The target is an Hpt (histidine phosphotransfer) domain-containing protein from an unclassified Clostridium, possibly just one domain of it.

Target sequence: MNENFKTALVEAGVDVEGSIRRFCGNEGLYEKFLMKFLADDNFDKMEPAFRDNDFDTALIAAHTLKGVSANLGINRVYEIASEIVNLIRNEKYEDAKGLYNNFENAYKEIYQIIEHEQR

The binder is a nanobody, numbered sequentially along its chain: QVQLQESGGGLVQAGGSLRLSCAASGTIYDFALMGWYRQAPGKEREFVAAITMDEYIEYADSVKGRFTISRDNAKNTVYLQMNSLKPEDTAVYYCAVFDLRERRRKWYDYWGQGTQVTVSS

Predicted complex (target, then binder):
Amino acid sequence: MNENFKTALVEAGVDVEGSIRRFCGNEGLYEKFLMKFLADDNFDKMEPAFRDNDFDTALIAAHTLKGVSANLGINRVYEIASEIVNLIRNEKYEDAKGLYNNFENAYKEIYQIIEHEQR
Amino acid sequence: QVQLQESGGGLVQAGGSLRLSCAASGTIYDFALMGWYRQAPGKEREFVAAITMDEYIEYADSVKGRFTISRDNAKNTVYLQMNSLKPEDTAVYYCAVFDLRERRRKWYDYWGQGTQVTVSS
């Protein structure tokens, strides 16, 4: 892994070392899984789902992103996705919608770091 | 407490196929990273394949195109379809599950007992 890339991820709250351990110390393998994050389309479903009050779709997308971010060590996305999931499950729909901007900011920060490394 | 049970190993001729299964018992895990690792005699354990809940998949270069990993989330089971087997694939194959315990905010590693795969020339 490029040292600047690793540093950028760590500064964005990513648990890089813990994630590499789960991939048997294989940095290249972890990096390949990180690149798959760029092809994930679940984030793109969030804004339309909230706009249309389609909380079933929003729940599925947020829960999926929670799981993806957990496996990749993307803690900021994981924490906000987890809160969105909990709010929707407790029928606190307006509170869940209120987290969208924070979620978008956390997601886009990580997306840009990974995209920059990919070229 | 998670317990892992591998099955499907055995003796096969080169060019043959085997399908390994690993069923996880105990608490159901939505976010578990599941994988297959192998260890040949006198060698270190090596990565074979891994799959996330959302079917992000990677393989070791030595098995790409020959092995296919899959999972059945309803059964908490991970599979490894091994085609075009070579003598170099001879090893004990271990199932692994890496589970995030959200309440503890901690990852737990679970390993199976292993299943022997032997590929004769």

The site is mostly helical, spanning target Arg22 to Asp40 and His63 to Ser82, with both nonpolar and charged side chains. Every structure and binding effect described here is predicted by computation, not measured. Each step edits the parent, the best design so far.

## Step 1

Q: What does Y56S/F98L/E102D, in CDR2 and CDR3, do to the starting design?

A: The modelled interface deteriorates sharply, and no reliable pose emerges. In the parent, binder Tyr56 lies against target Phe33, Lys36, Phe37 and Val68 and hydrogen-bonds to Asp40. Binder Phe98 meets target Arg22, while binder Glu102 bonds with target Lys66 and Tyr78. All three side chains shrink, so blame cannot be assigned.

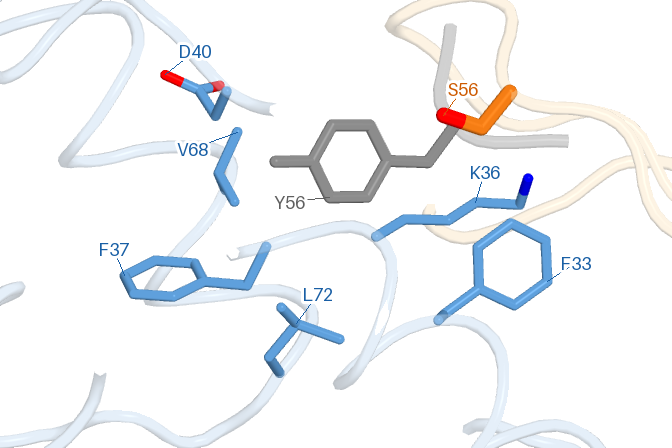
Y56S near target Phe33, Phe37 and Asp40, with the old side chain gray, the new one orange and target residues blue. Dashes in these pictures mark polar contacts in a single prediction; the text follows the consensus of the predictions, so the two can differ.

## Step 2

Q: How does L33Y/Y56F/F98L, touching every CDR, fare?

A: It scores far below the parent, with no dependable placement. Binder Leu33, which rests on target Arg22 and Phe23, grows bulkier, Tyr56 loses its bonding hydroxyl, and Phe98 loses its ring. Any of these could matter.

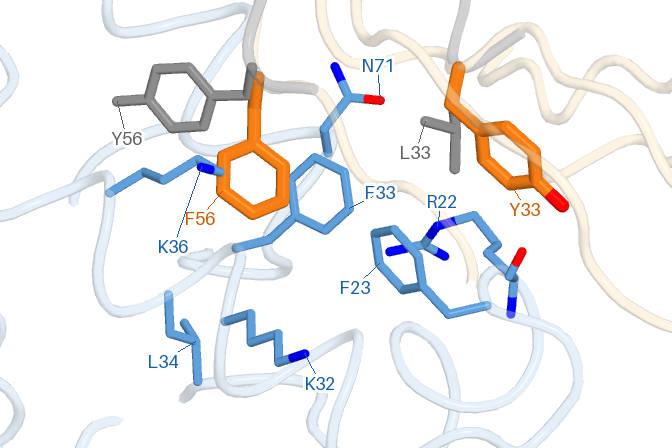
Y56F and L33Y, laid onto the parent's pose, near target Arg22, Phe23, Phe33 and Lys36.

## Step 3

Q: What follows from D54G/E58G/F98P, in CDR2 and CDR3?

A: The predicted effect is strongly negative, and the binding pose is uncertain. In the parent, binder Asp54 contacts target Thr64 and Val68, and binder Glu58 forms a salt bridge with target Lys36. Both side chains disappear while proline constrains CDR3, and these effects cannot be separated.

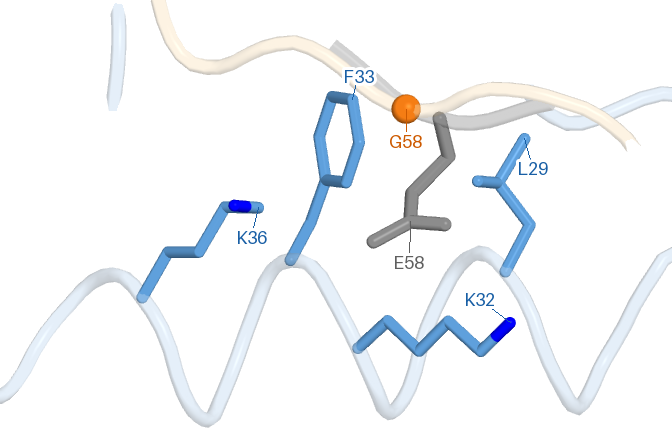
E58G near target Leu29, Lys32, Phe33 and Lys36.

## Step 4

Q: What about T52I/M53P/E102D, also in CDR2 and CDR3?

A: The modelled interface improves, and this becomes the parent. Binder Ile52 keeps threonine's contacts with target Phe33 and Asn71 and adds Phe23, plausibly because a nonpolar side chain suits those rings. Binder position 53 makes no lasting contact before or after. Binder Asp102 keeps the hydrogen bond to target Tyr78 but lacks the Lys66 salt bridge here. The credit belongs to the set.

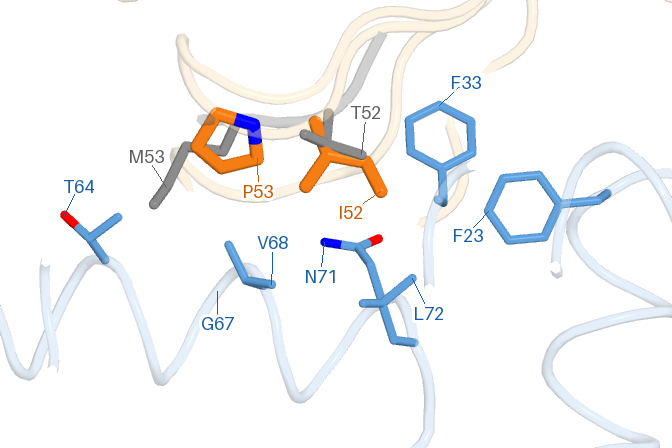
T52I and M53P near target Phe23, Phe33, Gly67 and Asn71.

## Step 5

Q: How does L33R in CDR1 compare?

A: It scores far below the parent and finds no trustworthy pose. Binder Leu33 lies against target Phe23. A long, positive side chain probably suits neither that ring nor the like charge of neighbouring Arg22.

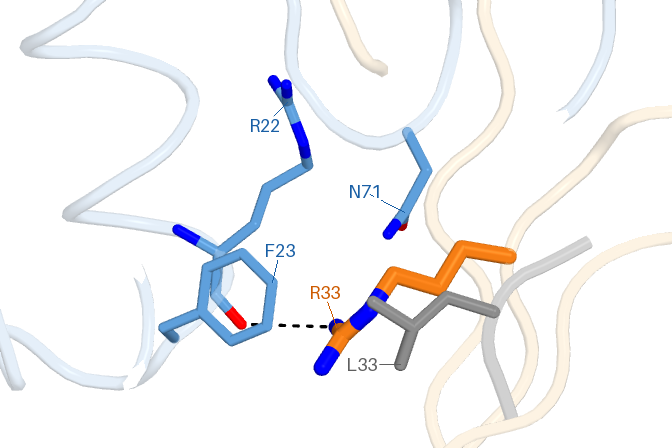
L33R near target Arg22, Phe23 and Asn71.

## Step 6

Q: What is the effect of F31A/A50T/Y56P, in CDR1 and CDR2?

A: The modelled interface deteriorates badly, leaving the pose unresolved. In the parent, binder Phe31 covers target Gly67 and Ala70, and binder Ala50 touches target Phe33. Losing Tyr56's broad contact is a plausible cause, but it is not isolated.

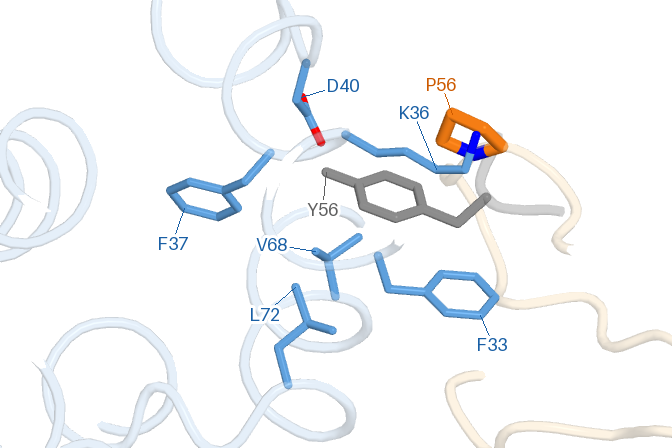
Y56P, laid onto the parent's pose, near target Phe33, Phe37 and Asp40.

## Step 7

Q: What does Y56H in CDR2 do alone?

A: The predicted effect is negative. Binder His56 still hydrogen-bonds to target Asp40 and touches Phe33 and Val68, but no longer meets Lys36 or Phe37. Tyrosine's larger ring seems to matter beyond its hydrogen bond.

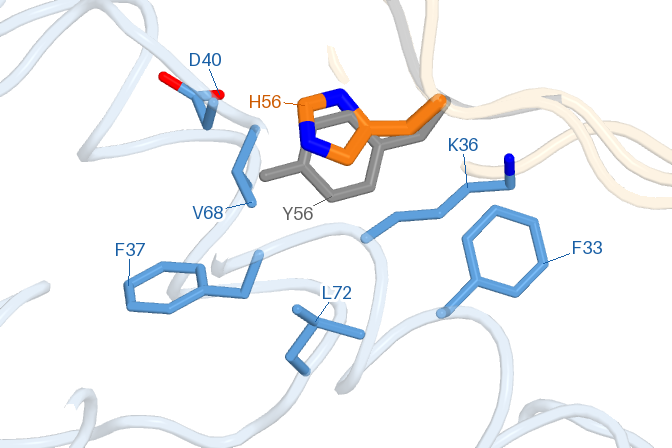
Y56H near target Phe33, Lys36, Phe37, Asp40 and Val68.

## Step 8

Q: How does F31L/L100F/R103S, in CDR1 and CDR3, fare?

A: It scores about level with the parent, which stays. Binder Leu31 trades target Ala70 for Lys66, keeping Gly67 and a backbone hydrogen bond to Asn71. Binder Phe100 meets target Tyr78 as leucine did, and position 103 has no stable contact either way. The edits may be neutral or may cancel.

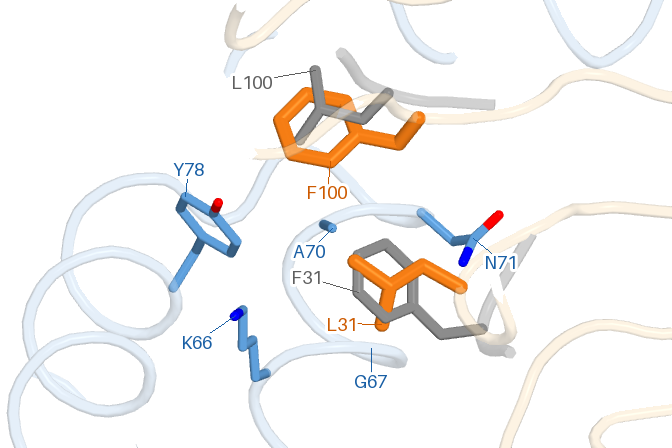
F31L and L100F near target Lys66, Gly67, Ala70 and Tyr78.

## Step 9

Q: And L100F by itself?

A: The modelled interface improves greatly, making this the parent. Binder Phe100 now reaches target Ala70 as well as Tyr78, suggesting that the ring fills this surface better than leucine. In CDR1, Tyr29 gains target Gly67, and Phe31 gains His63 and Thr64. F31L, R103S or both apparently masked the benefit in step 8.

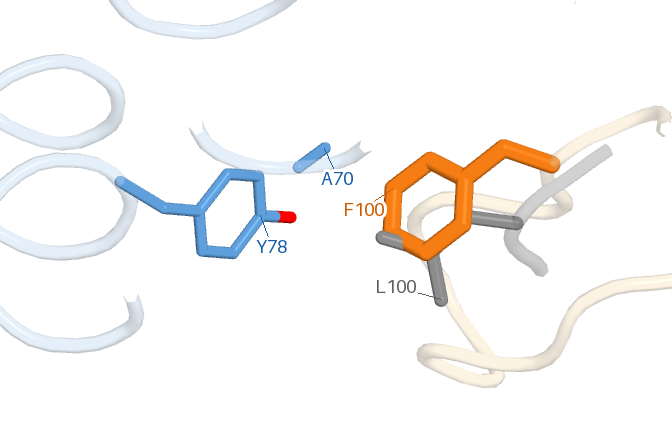
L100F near target Ala70 and Tyr78.

## Step 10

Q: What happens with D102G in CDR3?

A: The predicted effect is strongly negative. In this parent, binder Asp102 has both a salt bridge to target Lys66 and a hydrogen bond to Tyr78. Glycine makes neither and only grazes Tyr78, which likely explains the drop.

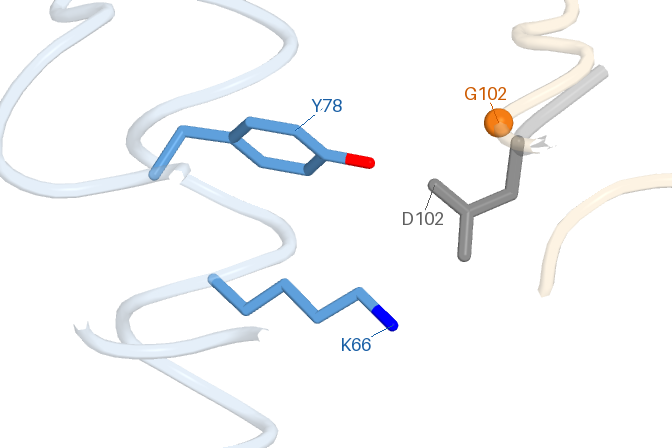
D102G near target Lys66 and Tyr78.

## Step 11

Q: How does D102N compare?

A: This variant scores far below the parent. Binder Asn102, similar in shape but uncharged, keeps the hydrogen bond to target Tyr78 and loses the Lys66 salt bridge. Binder Phe100 also leaves target Ala70, and binder Arg105 no longer rests on Tyr78. Together with step 10, this points to a need for negative charge.

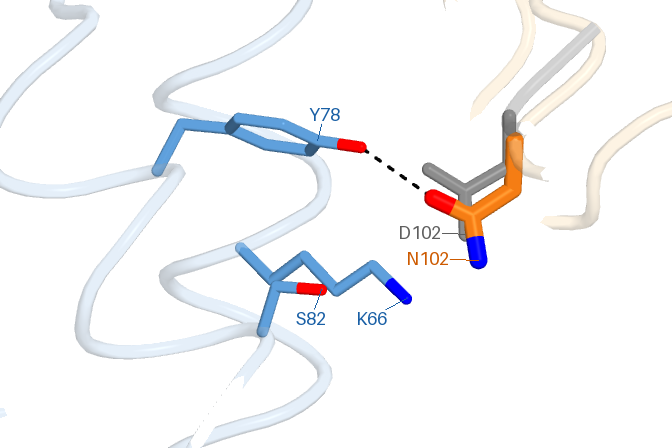
D102N near target Lys66, Tyr78 and Ser82.

## Step 12

Q: What does F31A in CDR1 do alone?

A: The modelled interface holds roughly steady, and the parent is kept. Binder Ala31 gives up target His63 and Thr64 but retains Gly67 and the backbone hydrogen bond to Asn71. Binder Leu33 gains its own backbone bond to Asn71, while binder Asp61 loses a salt bridge to target Lys32. The ring appears dispensable in this parent.

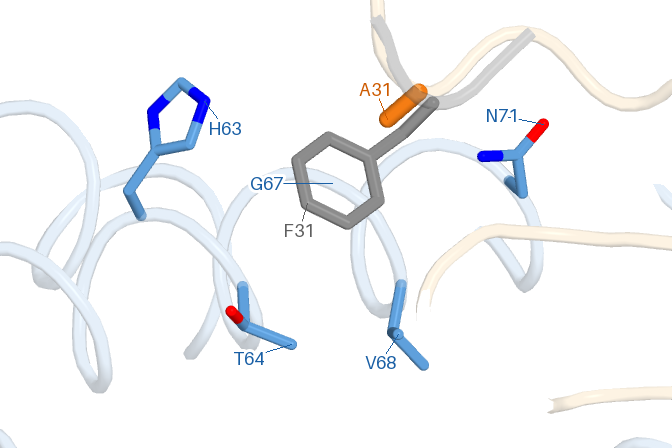
F31A near target His63, Thr64, Gly67 and Asn71.

## Step 13

Q: What is the result of W107L in CDR3?

A: The predicted effect is heavily negative. Binder Trp107 spans target Arg22, Ala70 and Asn71, whereas leucine reaches only Arg22. Binder Tyr29, Leu33 and Phe98 also lose contacts, so the broad indole may help seat the surrounding loops.

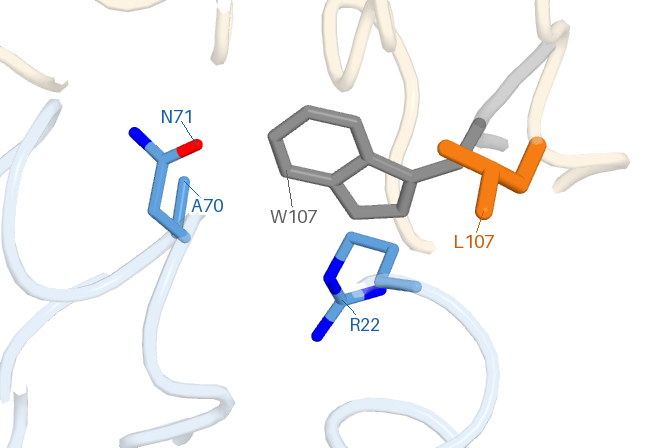
W107L near target Arg22, Ala70 and Asn71.

## Step 14

Q: What does D54G in CDR2 do alone?

A: It scores above the parent and replaces it. Binder Asp54 has no lasting contact in this parent, and glycine just brushes target Thr64 and Val68. Binder Ile52 gains target Leu72, and Pro53 gains Gly67, while Phe31 trades Thr64 for Lys66 and Tyr29 leaves Gly67. Removing an unpaired charge, or freeing the backbone, may let CDR2 settle closer.

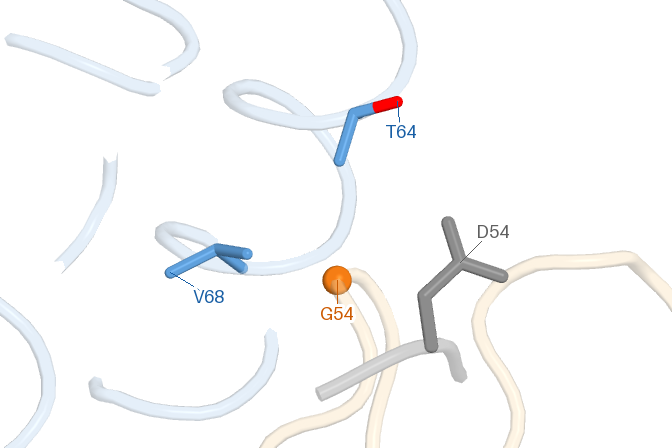
D54G near target Thr64 and Val68.

## Step 15

Q: How does F31W in CDR1 fare?

A: The modelled interface deteriorates markedly. Binder Trp31 keeps target Gly67 and the backbone bond to Asn71 but loses His63 and Lys66. Binder Phe100 slips off target Ala70, and binder Arg105 no longer lies against Tyr78. The bulkier ring may disturb how CDR3 sits.

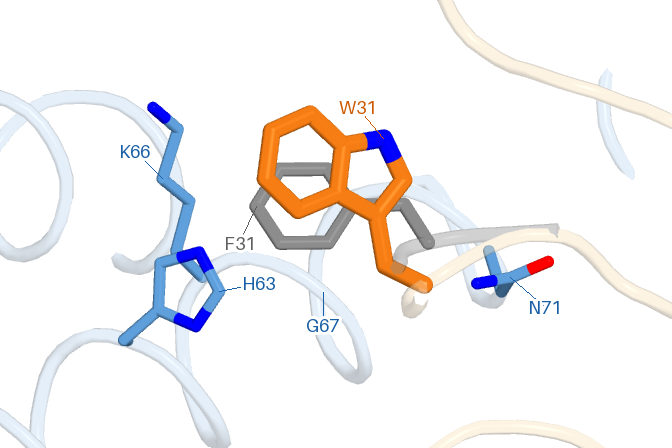
F31W near target His63, Lys66, Gly67 and Asn71.

## Step 16

Q: And F31T?

A: It scores far below the parent. Binder Thr31 keeps and loses the same contacts as tryptophan, the same CDR3 contacts go, and binder Ile52 leaves target Leu72. Since alanine was tolerated, though in an earlier parent, losing the ring is an incomplete explanation. Threonine's branched, polar shape may fit poorly, but the contacts do not settle it.

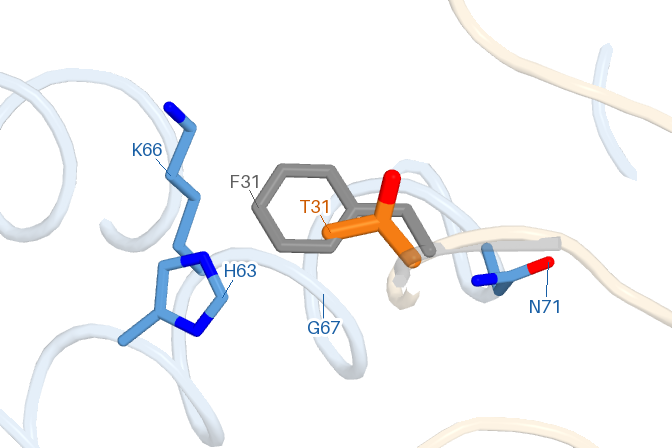
F31T near target His63, Lys66, Gly67 and Asn71.

## What this target wants

The best design comes from step 14 and carries T52I/M53P/D54G/L100F/E102D. It scores far above the start, with a confidently predicted interface.

Final sequence: QVQLQESGGGLVQAGGSLRLSCAASGTIYDFALMGWYRQAPGKEREFVAAIIPGEYIEYADSVKGRFTISRDNAKNTVYLQMNSLKPEDTAVYYCAVFDFRDRRRKWYDYWGQGTQVTVSS

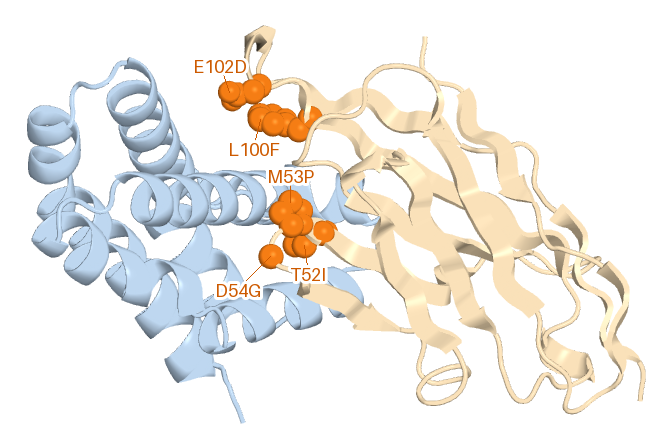
The final complex, with the target pale blue, the binder pale orange and side chains that differ from the start as orange spheres.

The predictions favor large aromatics at three binder positions: Tyr56 across target Phe33, Phe37 and Val68, with its hydroxyl at Asp40; Phe100 against Ala70 and Tyr78; and Trp107 across Arg22, Ala70 and Asn71. They also favor an acid at binder 102, paired with target Lys66 and Tyr78.

In CDR2, they favor Gly54 alongside nonpolar Ile52 and Pro53, though the latter two were never tested separately. Binder Glu58, paired with target Lys32 and Lys36, and Phe98, against Arg22 and Cys24, remain in the interface, but their individual value is unresolved.

The predictions argue against smaller side chains at binder 56 or 107, an uncharged residue at 102, and arginine in place of Leu33 beside target Arg22 and Phe23. At binder 31 they support keeping phenylalanine and avoiding tryptophan and threonine, with alanine tolerated in an earlier parent.